A phenylalanine on an exposed β-strand marks this binding site on an acyl-CoA thioesterase from the Bacteroidota/Chlorobiota group. The binder is a 74-residue miniprotein. All structures and outcomes here are computed predictions, and none has been tested by experiment.

Target sequence: MIKSKTECRVLYAHTDKMGVVNNVRYLEYFEAGRNDFLRKIGFPYTELEKINTGLPVIEAHLNFLSSAKYDDVITINTFLNKLPSVRFTIEYEIYCGEILIVTGYTVHAFVSLDKMKPVRPPANFMEILKRNFI

Starting binder: MDDDRPEPSITIRPLNPNPDDGTVVVRLEVRLLRGGRERVLERTIPVLASDPEAARREIAYYIDRMLDYLRRLR

A model of the two together, with the target as the first chain:
Amino acid sequence: MIKSKTECRVLYAHTDKMGVVNNVRYLEYFEAGRNDFLRKIGFPYTELEKINTGLPVIEAHLNFLSSAKYDDVITINTFLNKLPSVRFTIEYEIYCGEILIVTGYTVHAFVSLDKMKPVRPPANFMEILKRNFI
Amino acid sequence: MDDDRPEPSITIRPLNPNPDDGTVVVRLEVRLLRGGRERVLERTIPVLASDPEAARREIAYYIDRMLDYLRRLR
């Protein structure tokens, strides 16, 4: 398992008129956690792009237990529980303080950026994941 | 009497994530567990990949309407 933690403050732009985060906006928080996860293991999206590799989302799933409000501080826990194969699945838990408010996952394919065709996970990316996997 | 809390879940799946014409067909699934009953709706909608904010708003709009419908069932 690889785990990372990312803190964000809920912006007004992410909330409705009642000051509550809109359900679909949580995908943006998942993205923030995922980007930070990749950065912390030393292989950010920009490094994947240098080797002609994209990670498009092919499925997103969200479970809503509660919601955050404008100016809340949320913690995004991002997990890799299984090394990638054809698919790269990342799991998330979002907390507001001690309260778990949202869980979910995203499923990604590996594609070549120049041809937009499916590819195998790059070997150097897999090596970094394996070194960090515990 | 019923202590089940509503725990809505949604699944969003782009069926053609790299379309030639910029239109992504997205499958939406909404589930709601309430009172021991699981209720499910599915919809497929087209969105424009070239305007991600408009696509997000349209997806949110459909999800909210689907949840409203499921919450009205008894």

The binder's first strand lies alongside the target strand that carries this phenylalanine, Phe64. Binder Pro8, Ile10 and Ile12 form backbone hydrogen bonds with target Phe64, Leu62 and Ala60, while the binder's helix faces target Val24, Arg25 and Glu28. Each variant is built on, and compared with, the current lead, meaning the best design so far.

## I12F and R56Q

Should I12F with R56Q worry us or reassure us? It should worry us: predicted binding is far worse.

Binder Ile12 pairs with target Ala60, and binder Arg56 forms a salt bridge with target Glu28 while resting against Arg25. The variant cannot be placed reliably on the target, and this comparison alone cannot separate the two replacements. Neither is kept.

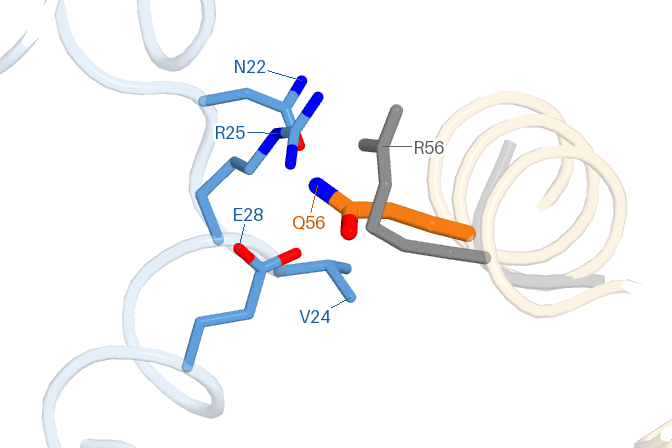
R56Q overlaid on the earlier pose near target Val24, Arg25 and Glu28, with the old side chain gray, the new one orange and target residues blue. These views use one predicted model apiece and draw its polar contacts as dashes; some don't hold up in repeat predictions, and the text doesn't count them.

## E53K

How does E53K rank against the current lead? About level in predicted binding, so it is not adopted.

On the binder's helix, Glu53 bridges to target Arg25 but sits near the like-charged Glu28. Lysine finds no lasting partner, and binder Arg56 stops packing against Arg25. Losing an attraction and a repulsion together may roughly cancel out.

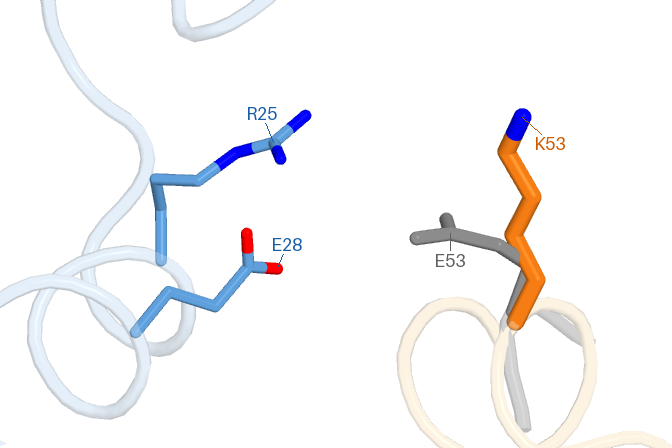
E53K beside target Arg25 and Glu28.

## I12F

Which way does binding move with I12F alone? Sharply downward in the prediction, and isoleucine stays.

Binder Ile12 sits within the paired strand, bonded through its backbone to target Ala60. With phenylalanine, no dependable binding arrangement emerges. The ring may be too bulky here, and this replacement is enough to produce a loss like that of the first variant.

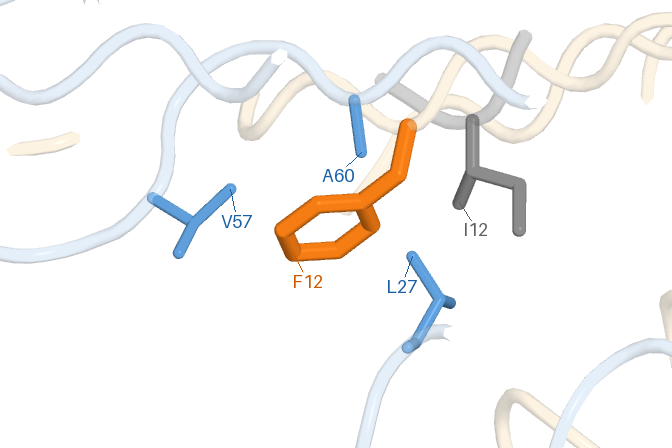
I12F among target Leu27, Val57 and Ala60.

## D64S

Does D64S alter recognition of the target? No, modelled recognition is about the same, and the current lead stands.

Asp64, on the binder's helix, only grazes target Asn22 and Asn23. The shorter serine still brushes Asn23. With so little contact in this design, there is probably little to lose.

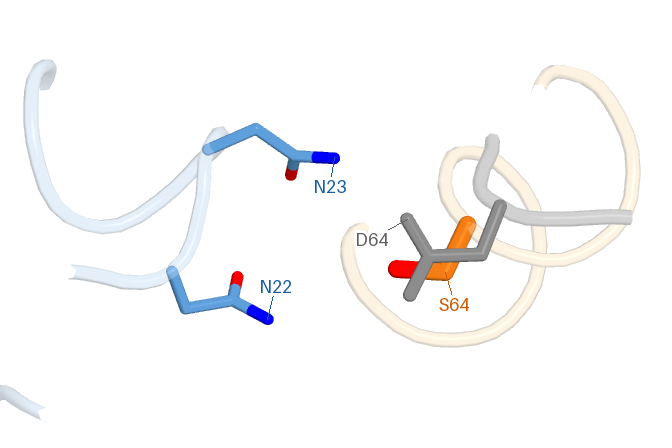
D64S near target Asn22 and Asn23.

## T11F and I12M

Does T11F with I12M weaken or strengthen binding? The pair is predicted to weaken it greatly and is dropped.

Binder Thr11 lies against target Glu59 and hydrogen-bonds to His61, next to the pairing of binder Ile12 with target Ala60. The variant has no trustworthy placement. Both replacements remove β-branched side chains, which favor strands, so the pairing may suffer, though neither can be blamed alone.

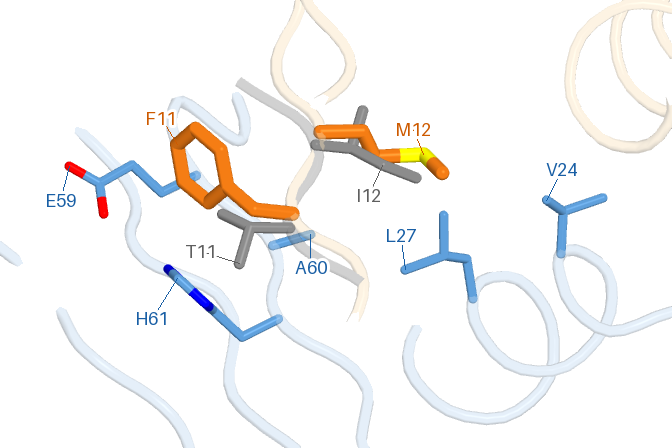
T11F and I12M with target Glu59, Ala60 and His61.

## R13A

Is R13A cause for concern or for confidence? For concern: binding is expected to worsen severely, so arginine stays.

Arg13, on the binder's strand, forms a salt bridge with target Glu59. Alanine has neither the charge nor the reach for this, and the binder's position becomes uncertain. The bridge plausibly helps hold the strands in register.

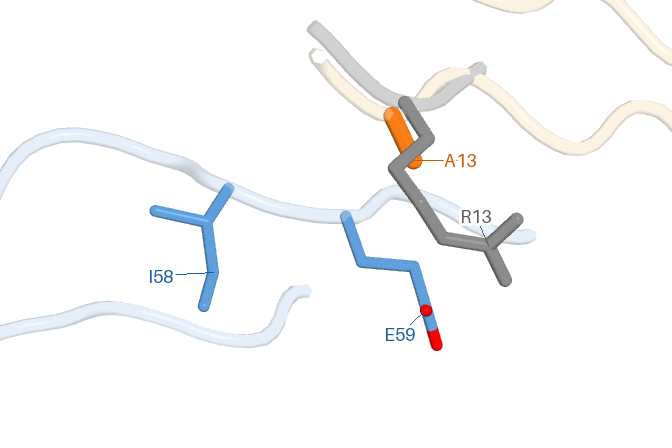
R13A opposite target Ile58 and Glu59.

## R56E and D64F

Where does R56E with D64F rank against the current lead? Far below it in predicted binding, and both are discarded.

Binder Arg56 pairs with target Glu28, while binder Asp64 skims target Asn22 and Asn23. No convincing complex is found for the variant. Glutamate could repel Glu28, or phenylalanine could crowd the asparagines, but these effects are not separated.

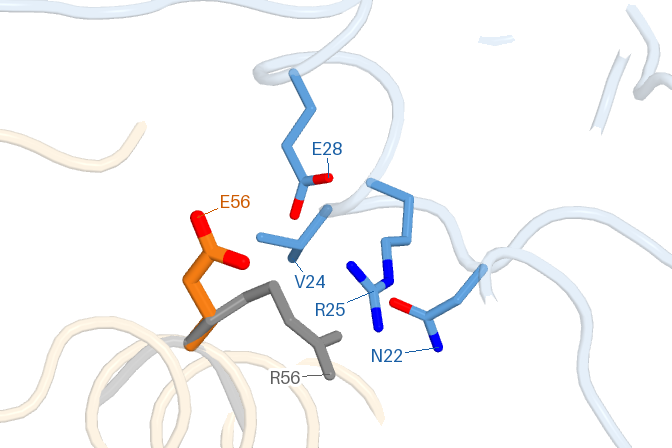
R56E overlaid on the earlier pose near target Val24, Arg25 and Glu28.

## N18F

In which direction does N18F move binding? Upward, by prediction, and this variant becomes the current lead.

Asn18, in the loop after the binder's first strand, touches target Met116. Phenylalanine keeps that contact and adds target Pro56 and Val111, a nonpolar patch that likely suits a ring better than an amide. Elsewhere, binder Pro17 meets target Ile58, binder Ile63 meets target Val24, and binder Asp64 hydrogen-bonds to target Asn22. The salt bridge from binder Glu53 is lost.

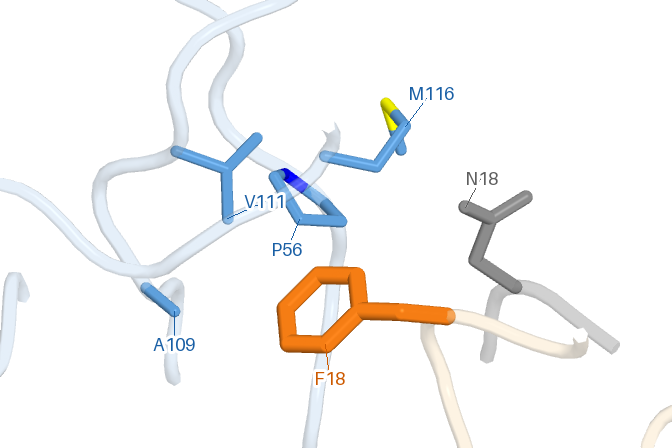
N18F with target Pro56, Ala109, Val111 and Met116.

## I10V

Does I10V change how well the target is recognized? No, predicted recognition holds steady, and isoleucine is retained.

Valine preserves the binder's backbone bonds to target His61 and Leu62 and its packing against Phe64, giving up only the packing against Leu62. A smaller β-branched residue seems sufficient at this strand position.

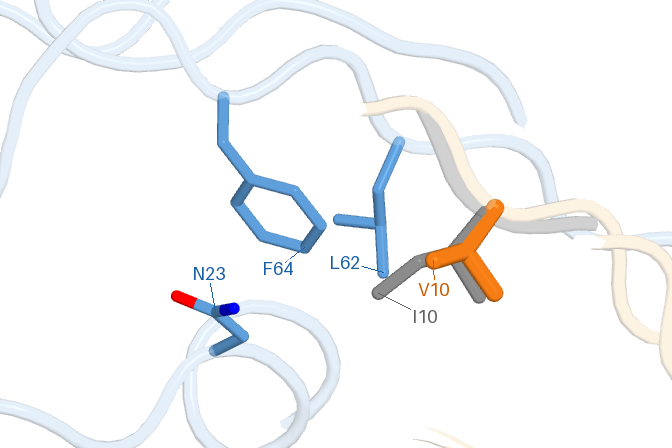
I10V beside target Asn23, Leu62 and Phe64.

## E7N and F18L

Is binding stronger or weaker with E7N and F18L? Neither: computed binding is similar, and the pair is not kept.

Binder position 7 rests on target Leu65 with either side chain. In the binder's loop, Leu18 reaches Met116 but not Pro56 or Val111 of the target. The contacts gained elsewhere with Phe18 disappear, while the binder's Glu53 bridge returns and its Arg13 packs against target Glu59. These exchanges may offset one another.

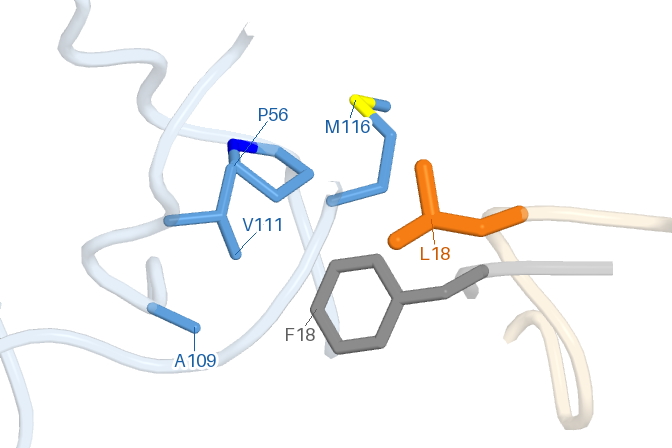
F18L near target Pro56, Val111 and Met116.

## L67F

Is there any need to worry about L67F? No, the prediction leaves binding about where it is, and the current lead is unchanged.

Leu67, on the binder's helix, makes only glancing contact with target Asn23, as does phenylalanine. The larger nonpolar surface apparently finds nothing more to cover.

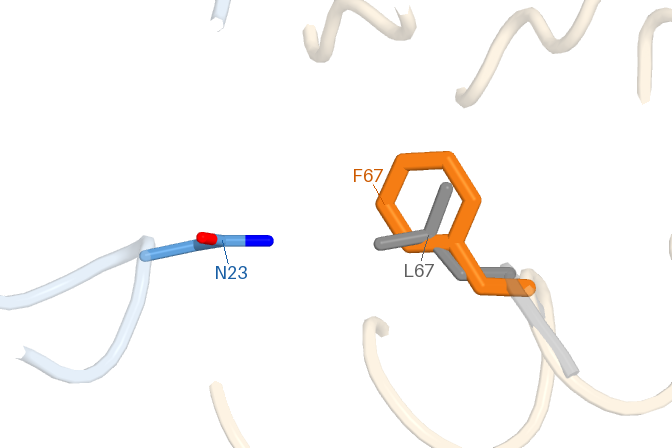
L67F next to target Asn23.

## R56M

How does R56M compare with the current lead? It is roughly level in modelled binding and is set aside.

Binder Arg56 is attracted to target Glu28 but lies near the positive Arg25. Methionine removes both charge interactions and packs against target Val24 and Arg25, while binder Glu53 regains its bridge to Arg25. The bridge to Glu28 therefore appears replaceable.

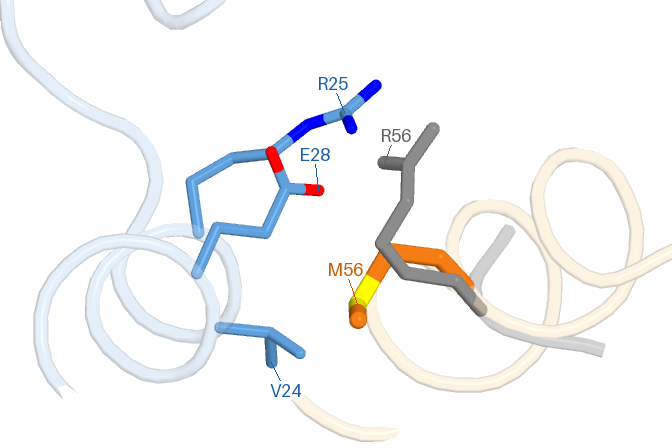
R56M among target Val24, Arg25 and Glu28.

## P8R and P14V

Where does binding go with P8R and P14V? Predicted binding rises, and both join Phe18 in the current lead.

Binder Arg8 keeps proline's backbone bond and packing with target Phe64 and adds a hydrogen bond to target Asn23. Binder Val14 still lies against target Ile58 but now also bonds to its backbone. Proline has no backbone NH to donate, so removing it may let the pairing extend, although neither replacement can take sole credit.

Binder Glu7 also gains a backbone bond to target Phe64, and binder Pro6 and Ile10 reach target Asn63 and Asn23, respectively. Some packing is lost, including that of binder Pro17 on target Ile58 and binder Phe18 on target Met116.

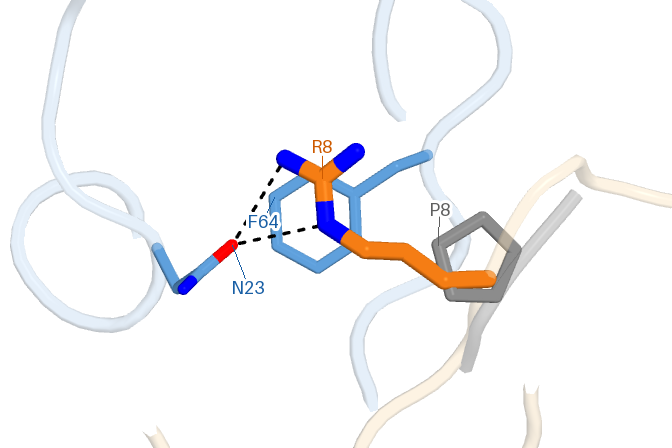
P8R with target Asn23 and Phe64.

## M1S and R56M

Does M1S with R56M affect recognition? No, it is predicted to stay much the same, so neither is carried forward.

The binder's first residue has no stable target contact in either form. Its Arg56 has none in the current lead either, and methionine there reaches target Leu27 without evident benefit. An added contact need not improve a design.

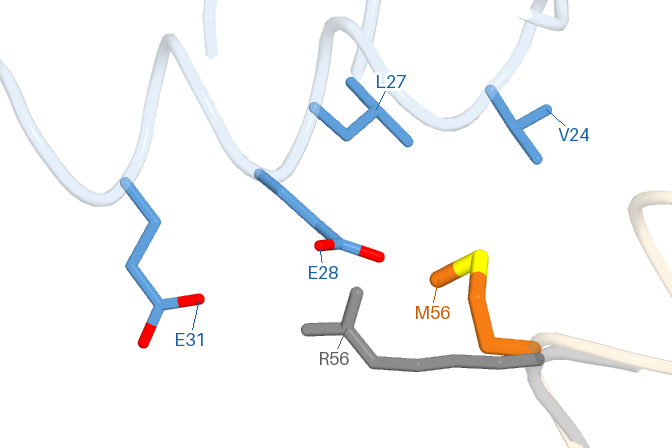
R56M near target Val24, Leu27, Glu28 and Glu31.

## I63M

Does I63M strengthen or weaken binding? It weakens predicted binding, and isoleucine remains.

Both side chains pack from the binder's helix against target Val24, and the variant even adds contact between binder Ala60 and that valine. The contacts do not explain the decline. One possibility is that flexible methionine fits less snugly than branched isoleucine.

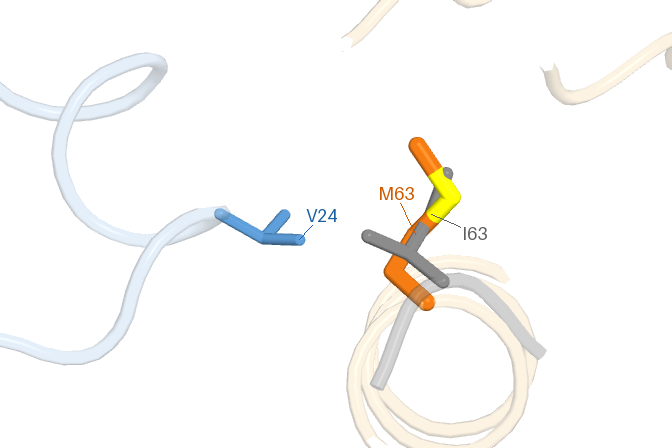
I63M facing target Val24.

## P17M

Should P17M leave us uneasy or at ease? Uneasy: binding is predicted to be far worse, and proline is kept.

Pro17, in the binder's loop, only brushes target Ile58, and methionine makes no persistent contact. Yet at the strand's other end, binder Pro6, Glu7 and Arg8 lose their links to target Asn63, Phe64 and Asn23, respectively. Proline's rigidity may shape the loop in a way that positions the whole strand.

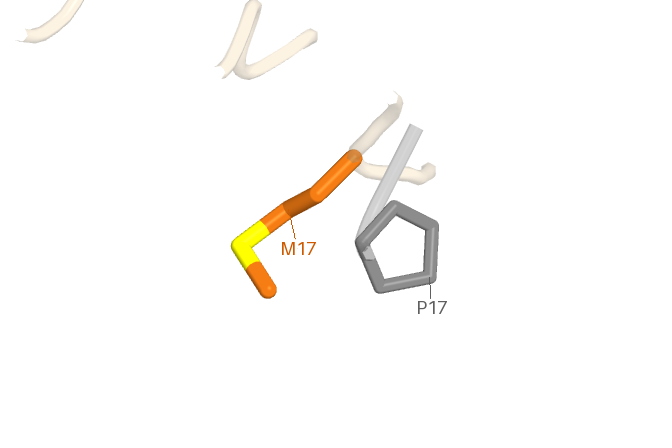
P17M with the earlier binder overlaid on the new pose and no target residue close enough to draw.

## R8E and I12S

Where does R8E with I12S stand against the current lead? Below it in computed binding, so both are dropped.

Binder Glu8 keeps the contacts with target Asn23 and Phe64, and binder Ser12 still pairs with target Ala60. However, binder Glu7 loses its backbone bond to target Phe64, and binder Ile10 and Asp64 lose contacts with target Asn23. Serine may support the strand less well, but the charge reversal could also contribute.

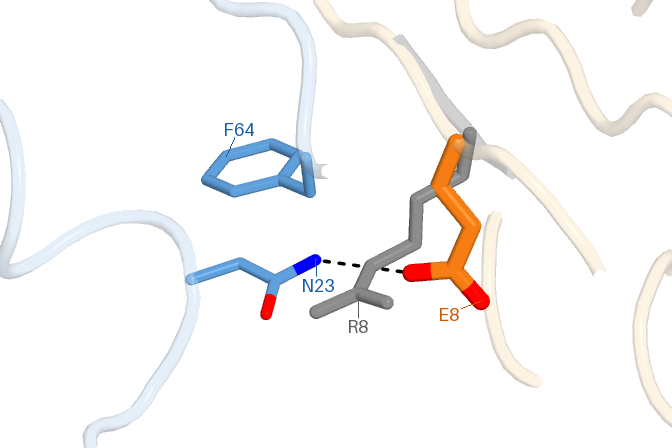
R8E beside target Asn23 and Phe64.

## E7R and R8S

Which way do E7R and R8S shift binding? Neither way: predicted binding stays about flat, and the current lead stands.

Binder Arg7 rests on target Leu65 instead of bonding to the backbone of Phe64. Binder Ser8 keeps its own backbone bond to Phe64 but loses the packing there and the hydrogen bond to target Asn23. This suggests that arginine at position 8 is not essential, though Arg7 may be compensating.

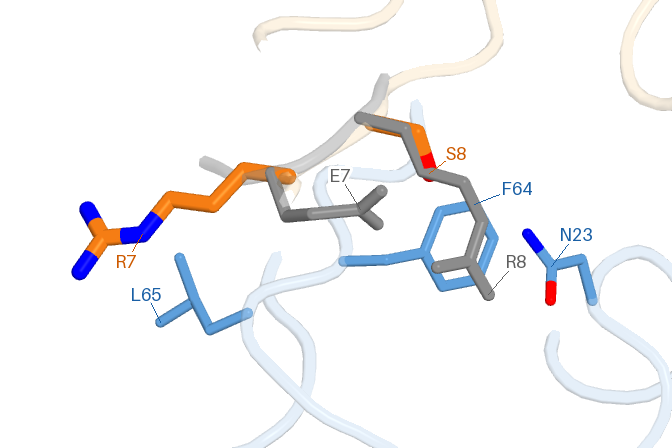
E7R and R8S with target Asn23, Phe64 and Leu65.

## What the target wants

The best design overall carries P8R, P14V and N18F. It is predicted to bind far better than the starting binder, with a confidently modelled interface.

Final binder: MDDDRPERSITIRVLNPFPDDGTVVVRLEVRLLRGGRERVLERTIPVLASDPEAARREIAYYIDRMLDYLRRLR

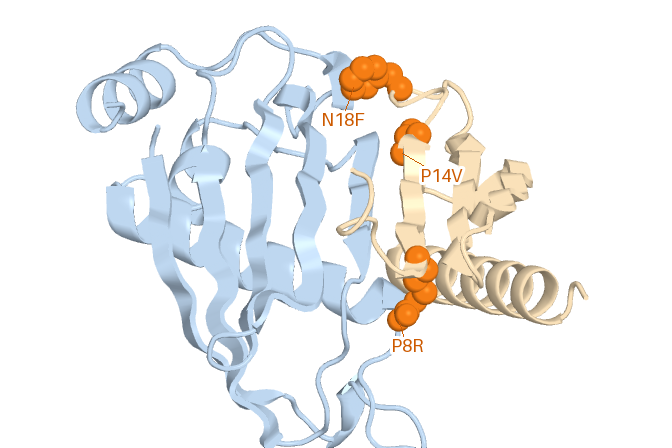
The whole final complex, with the target pale blue, the binder pale orange and side chains that differ from the start as orange spheres.

The predictions favor a binder strand, spanning positions 7 to 14, that pairs with the target backbone from Phe64 to Ile58. Its center suits β-branched residues: isoleucine or valine at 10, threonine at 11 and isoleucine at 12. Binder Arg13 should stay opposite target Glu59. Replacing the prolines at 8 and 14 is favored as a pair, with valine at 14 adding a backbone bond.

Beyond the strand, the predictions favor proline at binder position 17, a large nonpolar residue at 18, and isoleucine at 63 against target Val24. In the final design, Phe18 rests on target Val111 and Pro118. Binder positions 53, 56, 64 and 67 each tolerate some change without predicted gain.

The replacements to avoid, on these predictions, are phenylalanine at binder position 12, alanine at 13, and methionine at 17 or 63. The pairs T11F with I12M, R56E with D64F, and R8E with I12S are also disfavored.